# Side-chain changes in a minibinder against PtsN

The starting design was a helical minibinder of 78 residues, set against the bacterial PTS IIA-like nitrogen-regulatory protein PtsN. Its fourth helix made most of the interface, with its first helix alongside.

Target sequence: MHLIDLLSPSRVRIERAVTSKKRLLENLAALLSESLGGELERAIFDNLCARERMGSTALGHGVAIPHGRCAQLNAAIGAFVRLSEPVDFGAADGQPVDLIFALAVPQHFTHQHLVLLAELADMFARETVRDKLRAAPDTAALYRLLSDWQPASDAAA

Starting binder: SPLAVAERWARMIERKLNYARARERFGARAARLAFRDDEDITEDDDGLTEEDARFHLSDARFFVRIARRKERRARRRR

Co-folded model of the target and the binder:
């Protein structure tokens, strides 16, 4: 399963700022659920918060990968947000977060989400990837960068 | 350090798993008494099942592995 299978252009956003980590999680739940309905939005939000209480999903270098299981889902879905003004996310390196890839996955996933998280971690570990995402002029460019990602190329670095 | 933070989170989740087990095996009152001095065990954990805690633990251990790999890469590139 590739990361691009999780995204659509409508779930890639650029926002100026958010007031808090909680507000960001609210916005991510709304974004993840926009094609599915309001009950799903609340369930996704609750599960993103529950996961975040278990430990920050910040990877460092301004990146976070909020995620959660949701019983109402039959497939994993993703959303990407870039913030012009980073928000505190409890990162171990102390850096506030401006690149956020959120995941909502089905309840029956036991380890399948770890494959997706590993791919995200590999992608965001590359400074060139982070620089391109920060420099992208619009959401269409962001979507193309994410959809063109080739995970096998990390092994050459 | 990022690794130390990730390891602390994983140890906290292990304690939450043990709390969930204690609730199942000995009941809510006994579990709460046994964990009353653990600042990380709160009323939000009263609804945490063993299955959910195991999921969160495997997830936390993944983040430890990521942090450990980053630390090893940083040492190699010095």
């Amino acid at each position: 399963m590739h990361l691009i299978d999780l995204l659509s252009p409508s779930r890639v956003r650029i926002e100026r700022a958010v007031t808090s980590k909680k507000r960001l999680l609210e916005n991510l739940a709304a974004l993840l659920s926009e094609s599915l309905g309001g009950e799903l939005e609340r369930a996704i939000f609750d599960n993103l918060c529950a996961r975040e209480r278990m430990g920050s999903t910040a990877l460092g270098h301004g990146v976070a990968i909020p995620h959660g299981r949701c019983a109402q889902l039959n497939a994993a879905i993703g959303a990407f947000v870039r913030l012009s003004e980073p928000v505190d996310f409890g990162a171990a390196d102390g850096q506030p977060v401006d690149l956020i890839f959120a995941l909502a996955v089905p309840q029956h996933f036991t380890h399948q989400h770890l494959v997706l998280l590993a791919e995200l971690a590999d992608m965001f570990a590359r400074e060139t990837v982070r620089d391109k995402l920060r420099a992208a002029p619009d959401t269409a460019a962001l979507y193309r960068l994410l959809s063109d990602w080739q995970p096998a190329s990390d092994a050459a670095a | 350090s990022p690794l130390a933070v990730a390891e602390r989170w994983a140890r906290m989740i292990e304690r939450k798993l043990n709390y969930a087990r204690a609730r199942e095996r000995f009941g809510a009152r006994a579990a709460r008494l046994a964990f009353r001095d653990d600042e990380d065990i709160t009323e939000d954990d009263d609804g945490l099942t063993e299955e959910d805690a195991r999921f969160h633990l495997s997830d936390a251990r993944f983040f430890v592995r990521i942090a450990r790999r980053k630390e090893r890469r940083a040492r190699r590139r010095r």

On helix 1, the binder's Trp9, Ile13 and Lys16 gathered around the target's Met54. Along helix 4, its Asp52, Phe55, His56 and Asp59 met a cluster of target arginines and histidines, while its Phe62 and Phe63 covered a more hydrophobic surface. All structures and binding outcomes here were computed, and none was measured. Each round altered the best design so far, called the parent.

## Round 1: D52L

The binder's Asp52, which formed a salt bridge with target Arg69, became leucine. Adding D52L was predicted to make binding about the same, and the parent was kept. Leucine only grazed the arginine, but the binder's Glu51 took up the salt bridge, probably offsetting the loss.

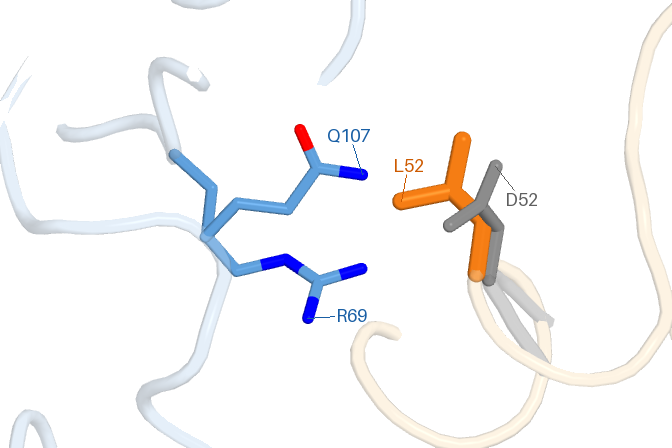
D52L beside target Arg69 and Gln107, with the old side chain gray, the new one orange and target residues blue. Here and below, any dashes link polar atoms that lie close in one sampled model; the text counts only contacts that most of the models share.

## Round 2: W9D

The binder's Trp9, lying against target Met54 and Gly55, became aspartate. Carrying W9D, the binder was greatly improved in predicted binding and became the parent. Aspartate made only glancing contact with those residues, and binder Phe63 lost contact with target Leu59, so the contacts did not explain the gain. The bulky indole may have fitted poorly at this edge.

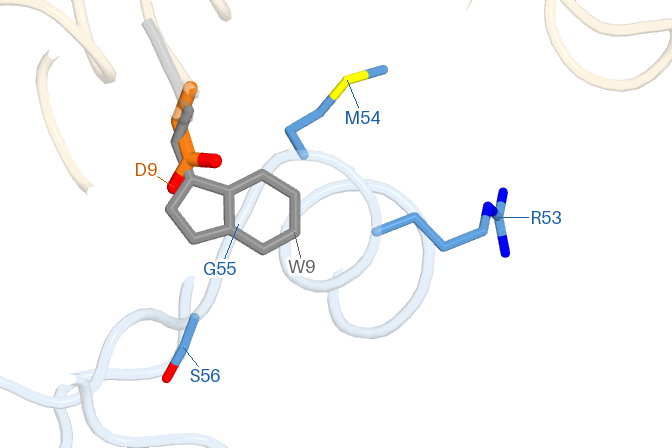
W9D beside target Arg53, Met54, Gly55 and Ser56.

## Round 3: F62R + F63Y

Two binder rings changed: Phe62, which covered target Leu114, Leu117 and Ala118, and Phe63, which met target Thr57, Ile65 and His67. Introducing F62R + F63Y left predicted affinity essentially unchanged, and neither was retained.

Arginine kept the same neighbours and hydrogen-bonded to the backbone of target Leu114. Tyrosine bonded to the backbone of target Thr57 and touched Leu59 in place of Ile65. The new bonds may only have repaid the cost of removing polar groups from water.

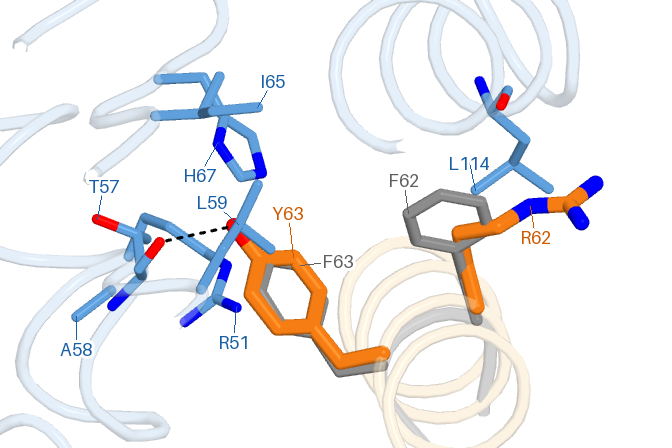
F62R + F63Y among target Thr57, Leu59, Ile65, His67 and Leu114.

## Round 4: I13V + D44E

The binder's Ile13 touched target Met54, whereas its Asp44, on helix 3, had no lasting partner. Adding I13V + D44E was expected to tighten binding, and both were carried forward. Valine preserved the methionine contact, and glutamate lay against target Arg53 in a salt bridge. The longer acid's reach was a plausible cause, although neither change was tested alone.

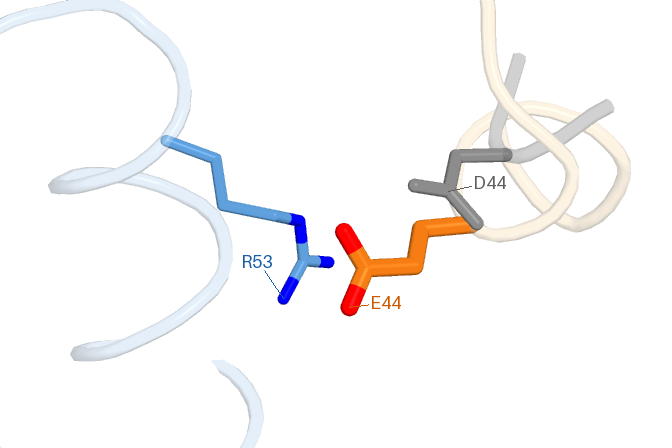
D44E beside target Arg53.

## Round 5: D59S + I66V

The binder's Asp59 formed a salt bridge with target Arg51 and hydrogen bonds with His67 and His113; binder Ile66 just reached target Ala121. Carrying D59S + I66V, the binder was improved in modelled binding and became the parent.

Serine hydrogen-bonded to target Arg51 and His67, while valine skimmed target Leu59 and Ala121. Binder Glu51 gained a salt bridge to target Arg69, and binder Phe55 reached target His67, though some packing elsewhere was lost. A smaller polar residue may have let the helix settle better, but the credit belonged to the pair.

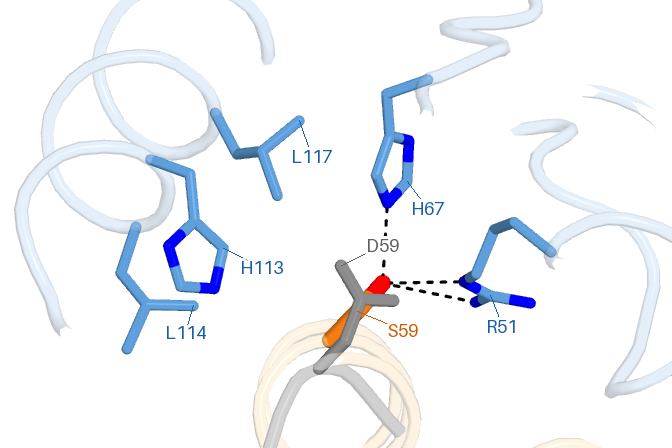
D59S among target Arg51, His67 and His113.

## Round 6: K70R

The binder's Lys70 hydrogen-bonded to the backbone of target Leu59 and to target His61, against which it also rested. Introducing K70R left computed affinity about the same, so lysine stayed. Arginine kept only the backbone bond, suggesting that the histidine contact was dispensable.

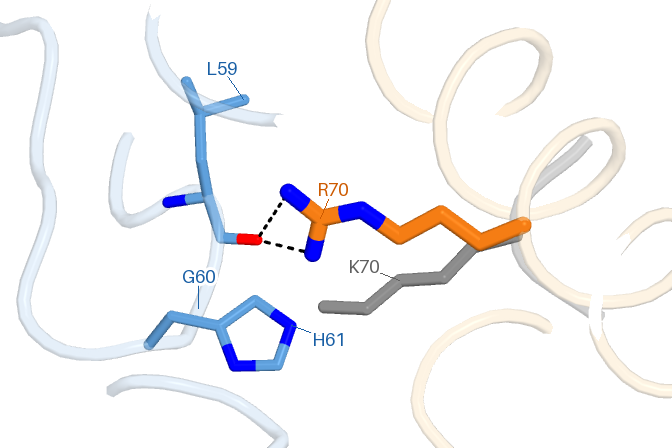
K70R beside target Leu59, Gly60 and His61.

## Round 7: H56D

The binder's His56 nestled against target Ala50, Arg51 and Met54. Adding H56D was predicted to weaken binding, and the change was dropped. Aspartate retained only the methionine contact and formed no salt bridge with the nearby arginine. The ring's broad surface apparently served better than a negative charge.

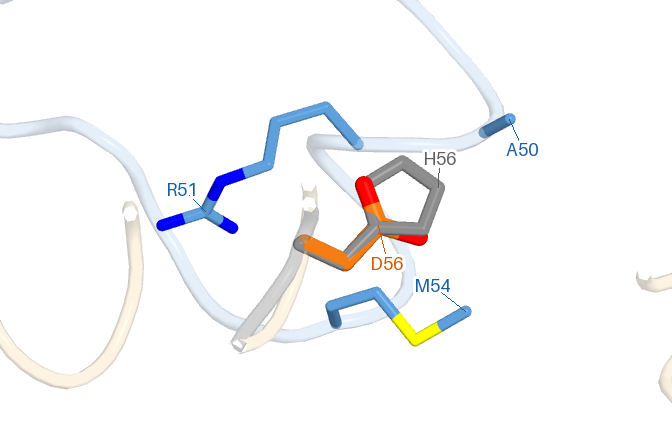
H56D beside target Ala50, Arg51 and Met54.

## Round 8: D52Y + S59I

The binder's Asp52 paired with target Arg69, and its Ser59 bonded to target Arg51 and His67. Carrying D52Y + S59I, the binder was severely impaired in predicted binding, and the parent stood.

Tyrosine leaned on target Arg69 and bonded to Asn47. Isoleucine touched target His67, His113 and Leu117 but lacked serine's hydrogen bonds, and binder Phe55 lost some packing. Since position 52 had tolerated leucine, the likelier cause was a branched hydrocarbon crowding the polar site at 59.

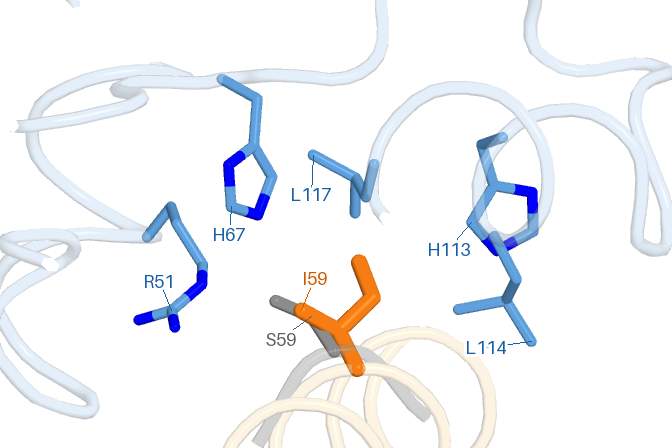
S59I among target Arg51, His67, His113 and Leu117.

## Round 9: D9L + F62L

The binder's Asp9 lightly brushed target Met54, Gly55 and Ser56, while its Phe62 covered target Leu117, Ala118 and Ala121. Introducing D9L + F62L decreased predicted affinity, and both were discarded.

Binder Leu9 settled on target Gly55, binder Leu62 fell short of target Ala121, and binder Phe55 lost target Val105. A preference for a small polar residue at position 9 would agree with round 2, but this round could not separate the changes.

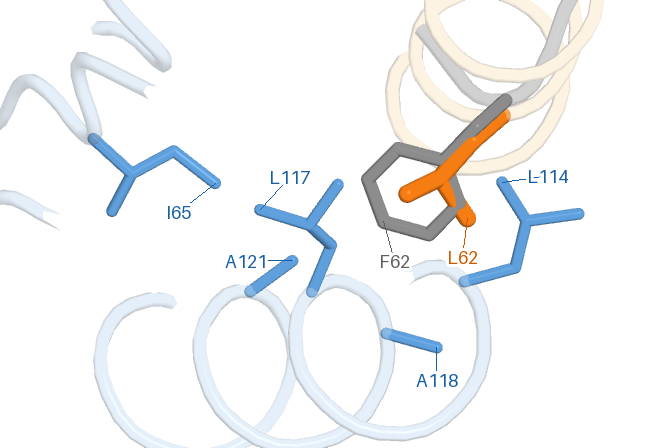
F62L beside target Leu117, Ala118 and Ala121.

## Round 10: F62K + K70R

The binder's Phe62 lay on that same hydrophobic patch, and its Lys70 held target Leu59 and His61. Adding F62K + K70R was expected to make binding much weaker, so the parent remained.

Lysine at 62 touched target Leu114 and Ala118 but lost Leu117 and Ala121. Arginine at 70 left the loop for a salt bridge with target Asp122, near the like charge of Arg126. K70R alone had been neutral, which pointed to F62K. Lysine may have covered the patch less well than the arginine of round 3, which had kept target Leu117 and found a backbone hydrogen bond.

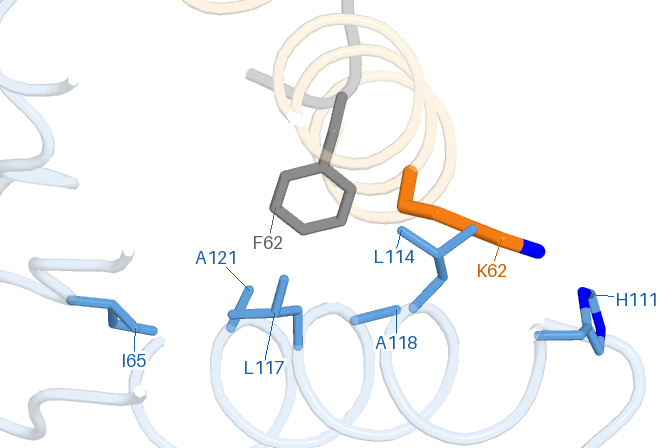
F62K beside target Leu114, Leu117, Ala118 and Ala121.

## Round 11: F62L + V66I

The binder's Phe62 met target Leu117, Ala118 and Ala121, and its Val66 skimmed target Leu59 and Ala121. Carrying F62L + V66I, the binder was about unchanged in modelled binding and was set aside. Leucine contacted target Leu114 and Leu117, while isoleucine sat more closely against valine's former neighbours. Aliphatic side chains seemed able to cover this surface adequately.

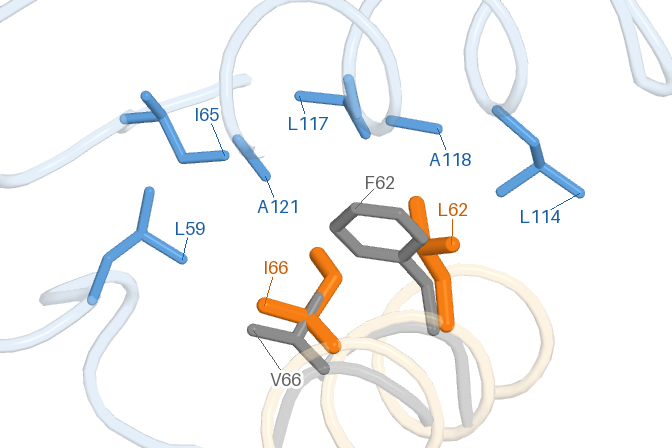
F62L + V66I among target Leu59, Leu114, Leu117 and Ala121.

## Round 12: E51R + K70R

The binder's Glu51 paired with target Arg69 and bonded to Gln107; its Lys70 bonded to target Leu59 and His61. Introducing E51R + K70R left predicted affinity much as it was, and the parent was kept. Arginine at 51 rested against target Arg69 despite their like charges, and arginine at 70 kept the backbone bond. The glutamate's salt bridge apparently contributed little.

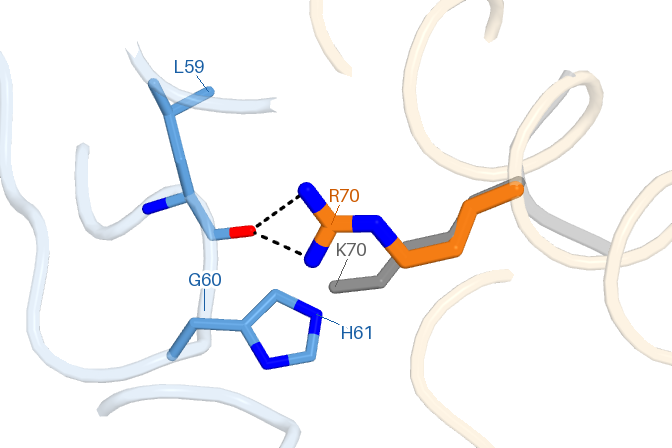
K70R near target Leu59, Gly60 and His61.

## Round 13: L48M

Leu48, in a binder loop, leaned against target Met54. Adding L48M was predicted to make no appreciable difference to binding, so leucine stayed. Methionine kept that contact, and binder Glu44 gained packing against target Arg53. Either hydrophobic side chain seemed sufficient.

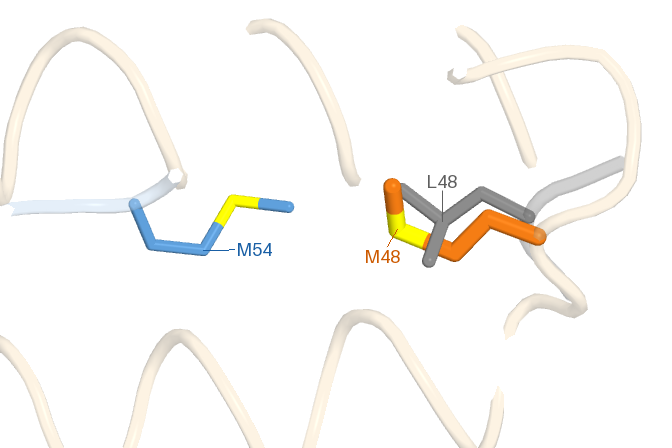
L48M beside target Met54.

## Round 14: V5T + F62K

The binder's Val5, on helix 1, touched target Ala92, and its Phe62 covered target Leu117, Ala118 and Ala121. Carrying V5T + F62K, the binder was greatly impaired in computed binding and was dropped. It could not be placed reliably on the target, so its contacts were unknown. Lysine at 62 was again suspect, although a cost from threonine could not be excluded.

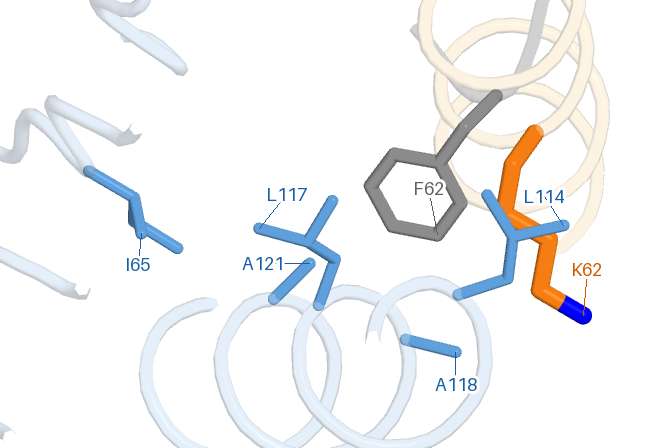
F62K with target Leu114, Leu117, Ala118 and Ala121.

## Round 15: F55N + S59D

The binder's Phe55 spanned target His67, Gly68, Arg69, Val105 and His113, and its Ser59 bonded to target Arg51 and His67. Introducing F55N + S59D lowered predicted affinity, and neither was kept.

Asparagine touched only target Arg69, which lost its salt bridges to binder Glu51 and Asp52. Aspartate at 59 recovered its earlier bonds. Losing the ring probably mattered, but the pair also reversed part of round 5.

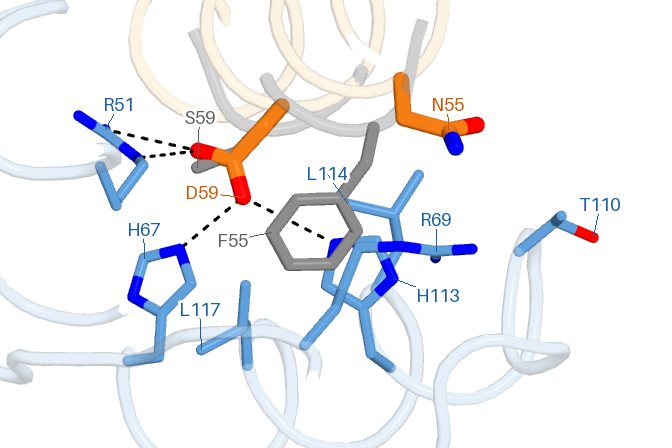
F55N + S59D among target Arg51, His67, Arg69 and His113.

## Round 16: F55W

The binder's Phe55, seated between the target's strands and its His113, became tryptophan. Adding F55W was expected to leave binding similar, and the parent stood. The indole traded target Val105 for Thr110 and hydrogen-bonded to target His113 and the Phe109 backbone. Binder Ser58 lost its own bond to that histidine, so gains and losses may have cancelled.

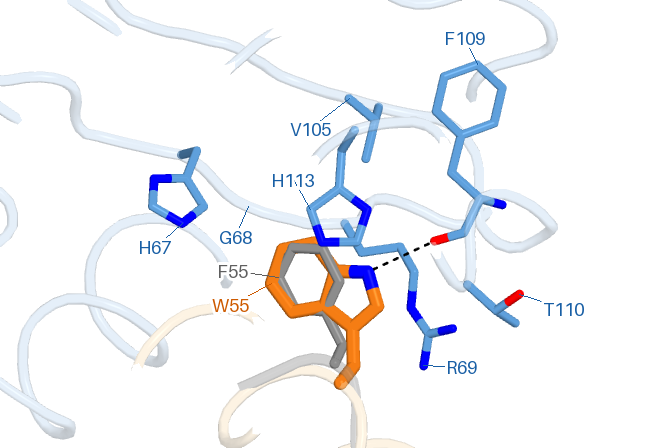
F55W among target His67, Arg69, Val105, Phe109, Thr110 and His113.

## Round 17: D52E

The binder's Asp52, paired with target Arg69, was lengthened to glutamate. Carrying D52E, the binder was essentially unchanged in predicted binding, so aspartate stayed. Glutamate found no stable partner, again suggesting that this salt bridge was optional.

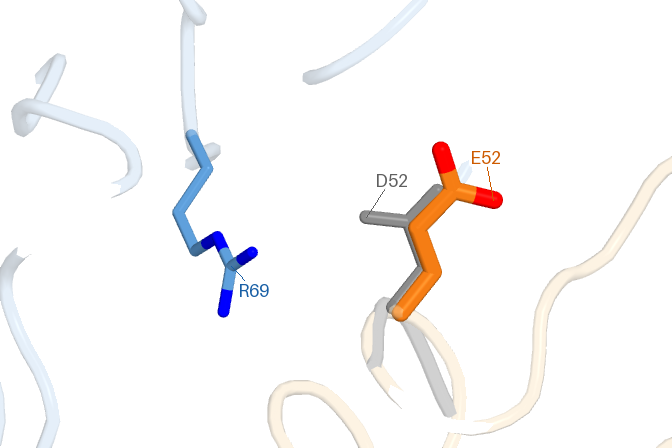
D52E beside target Arg69.

## Round 18: A28G + F62L

The binder's Ala28, on helix 2, had no persistent target contact, while its Phe62 met target Leu117, Ala118 and Ala121. Introducing A28G + F62L left computed affinity about the same, and the parent was retained. Glycine likewise had no partner, leucine covered target Leu114, Leu117 and Ala118, and binder Val66 closed on target Ala121. Leucine's repeated tolerance made D9L the likelier cause of the loss in round 9.

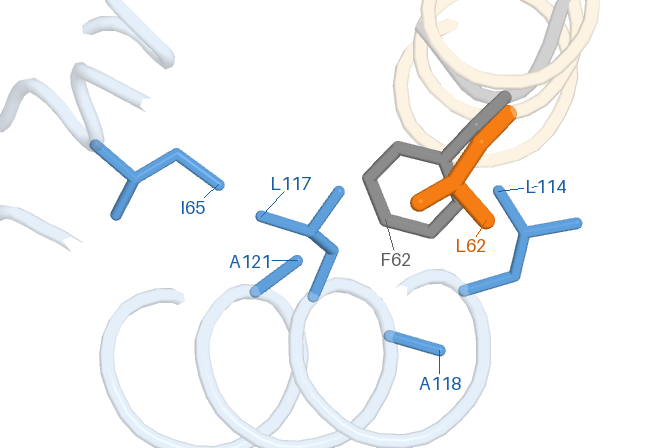
F62L near target Leu114, Leu117, Ala118 and Ala121.

## The resulting design: W9D + I13V + D44E + D59S + I66V

The best design was the parent established in round 5. It was predicted to bind far better than the start, with a confidently modelled interface.

Final binder: SPLAVAERDARMVERKLNYARARERFGARAARLAFRDDEDITEEDDGLTEEDARFHLSSARFFVRVARRKERRARRRR

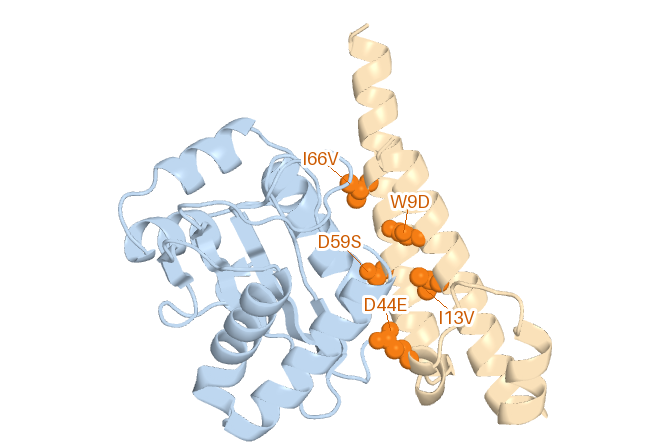
The whole complex, with the target pale blue, the binder pale orange and the side chains that differ from the start as orange spheres.

## What PtsN wanted from a binder

The predictions favored an interface carried by binder helix 4. Position 55 suited an aromatic ring beside target His67 and Arg69, and position 56 suited histidine against target Arg51 and Met54. Position 59 appeared to want a small hydrogen-bonding residue, with serine favored in company with V66. At 62, phenylalanine or leucine covered the hydrophobic patch around target Leu117, while binder Phe63 and Lys70 engaged the loop around target Leu59.

Outside that helix, the predictions strongly favored aspartate over tryptophan at binder position 9. They also favored Val13 together with Glu44, which reached target Arg53. Individual salt bridges to target Arg69 were dispensable, and extra hydrogen bonds did not reliably improve predicted affinity.

The clearest choices to avoid in the binder were tryptophan at 9 and aspartate at 56. Paired changes also argued, less directly, against leucine at 9, asparagine at 55, isoleucine at 59 and especially lysine at 62.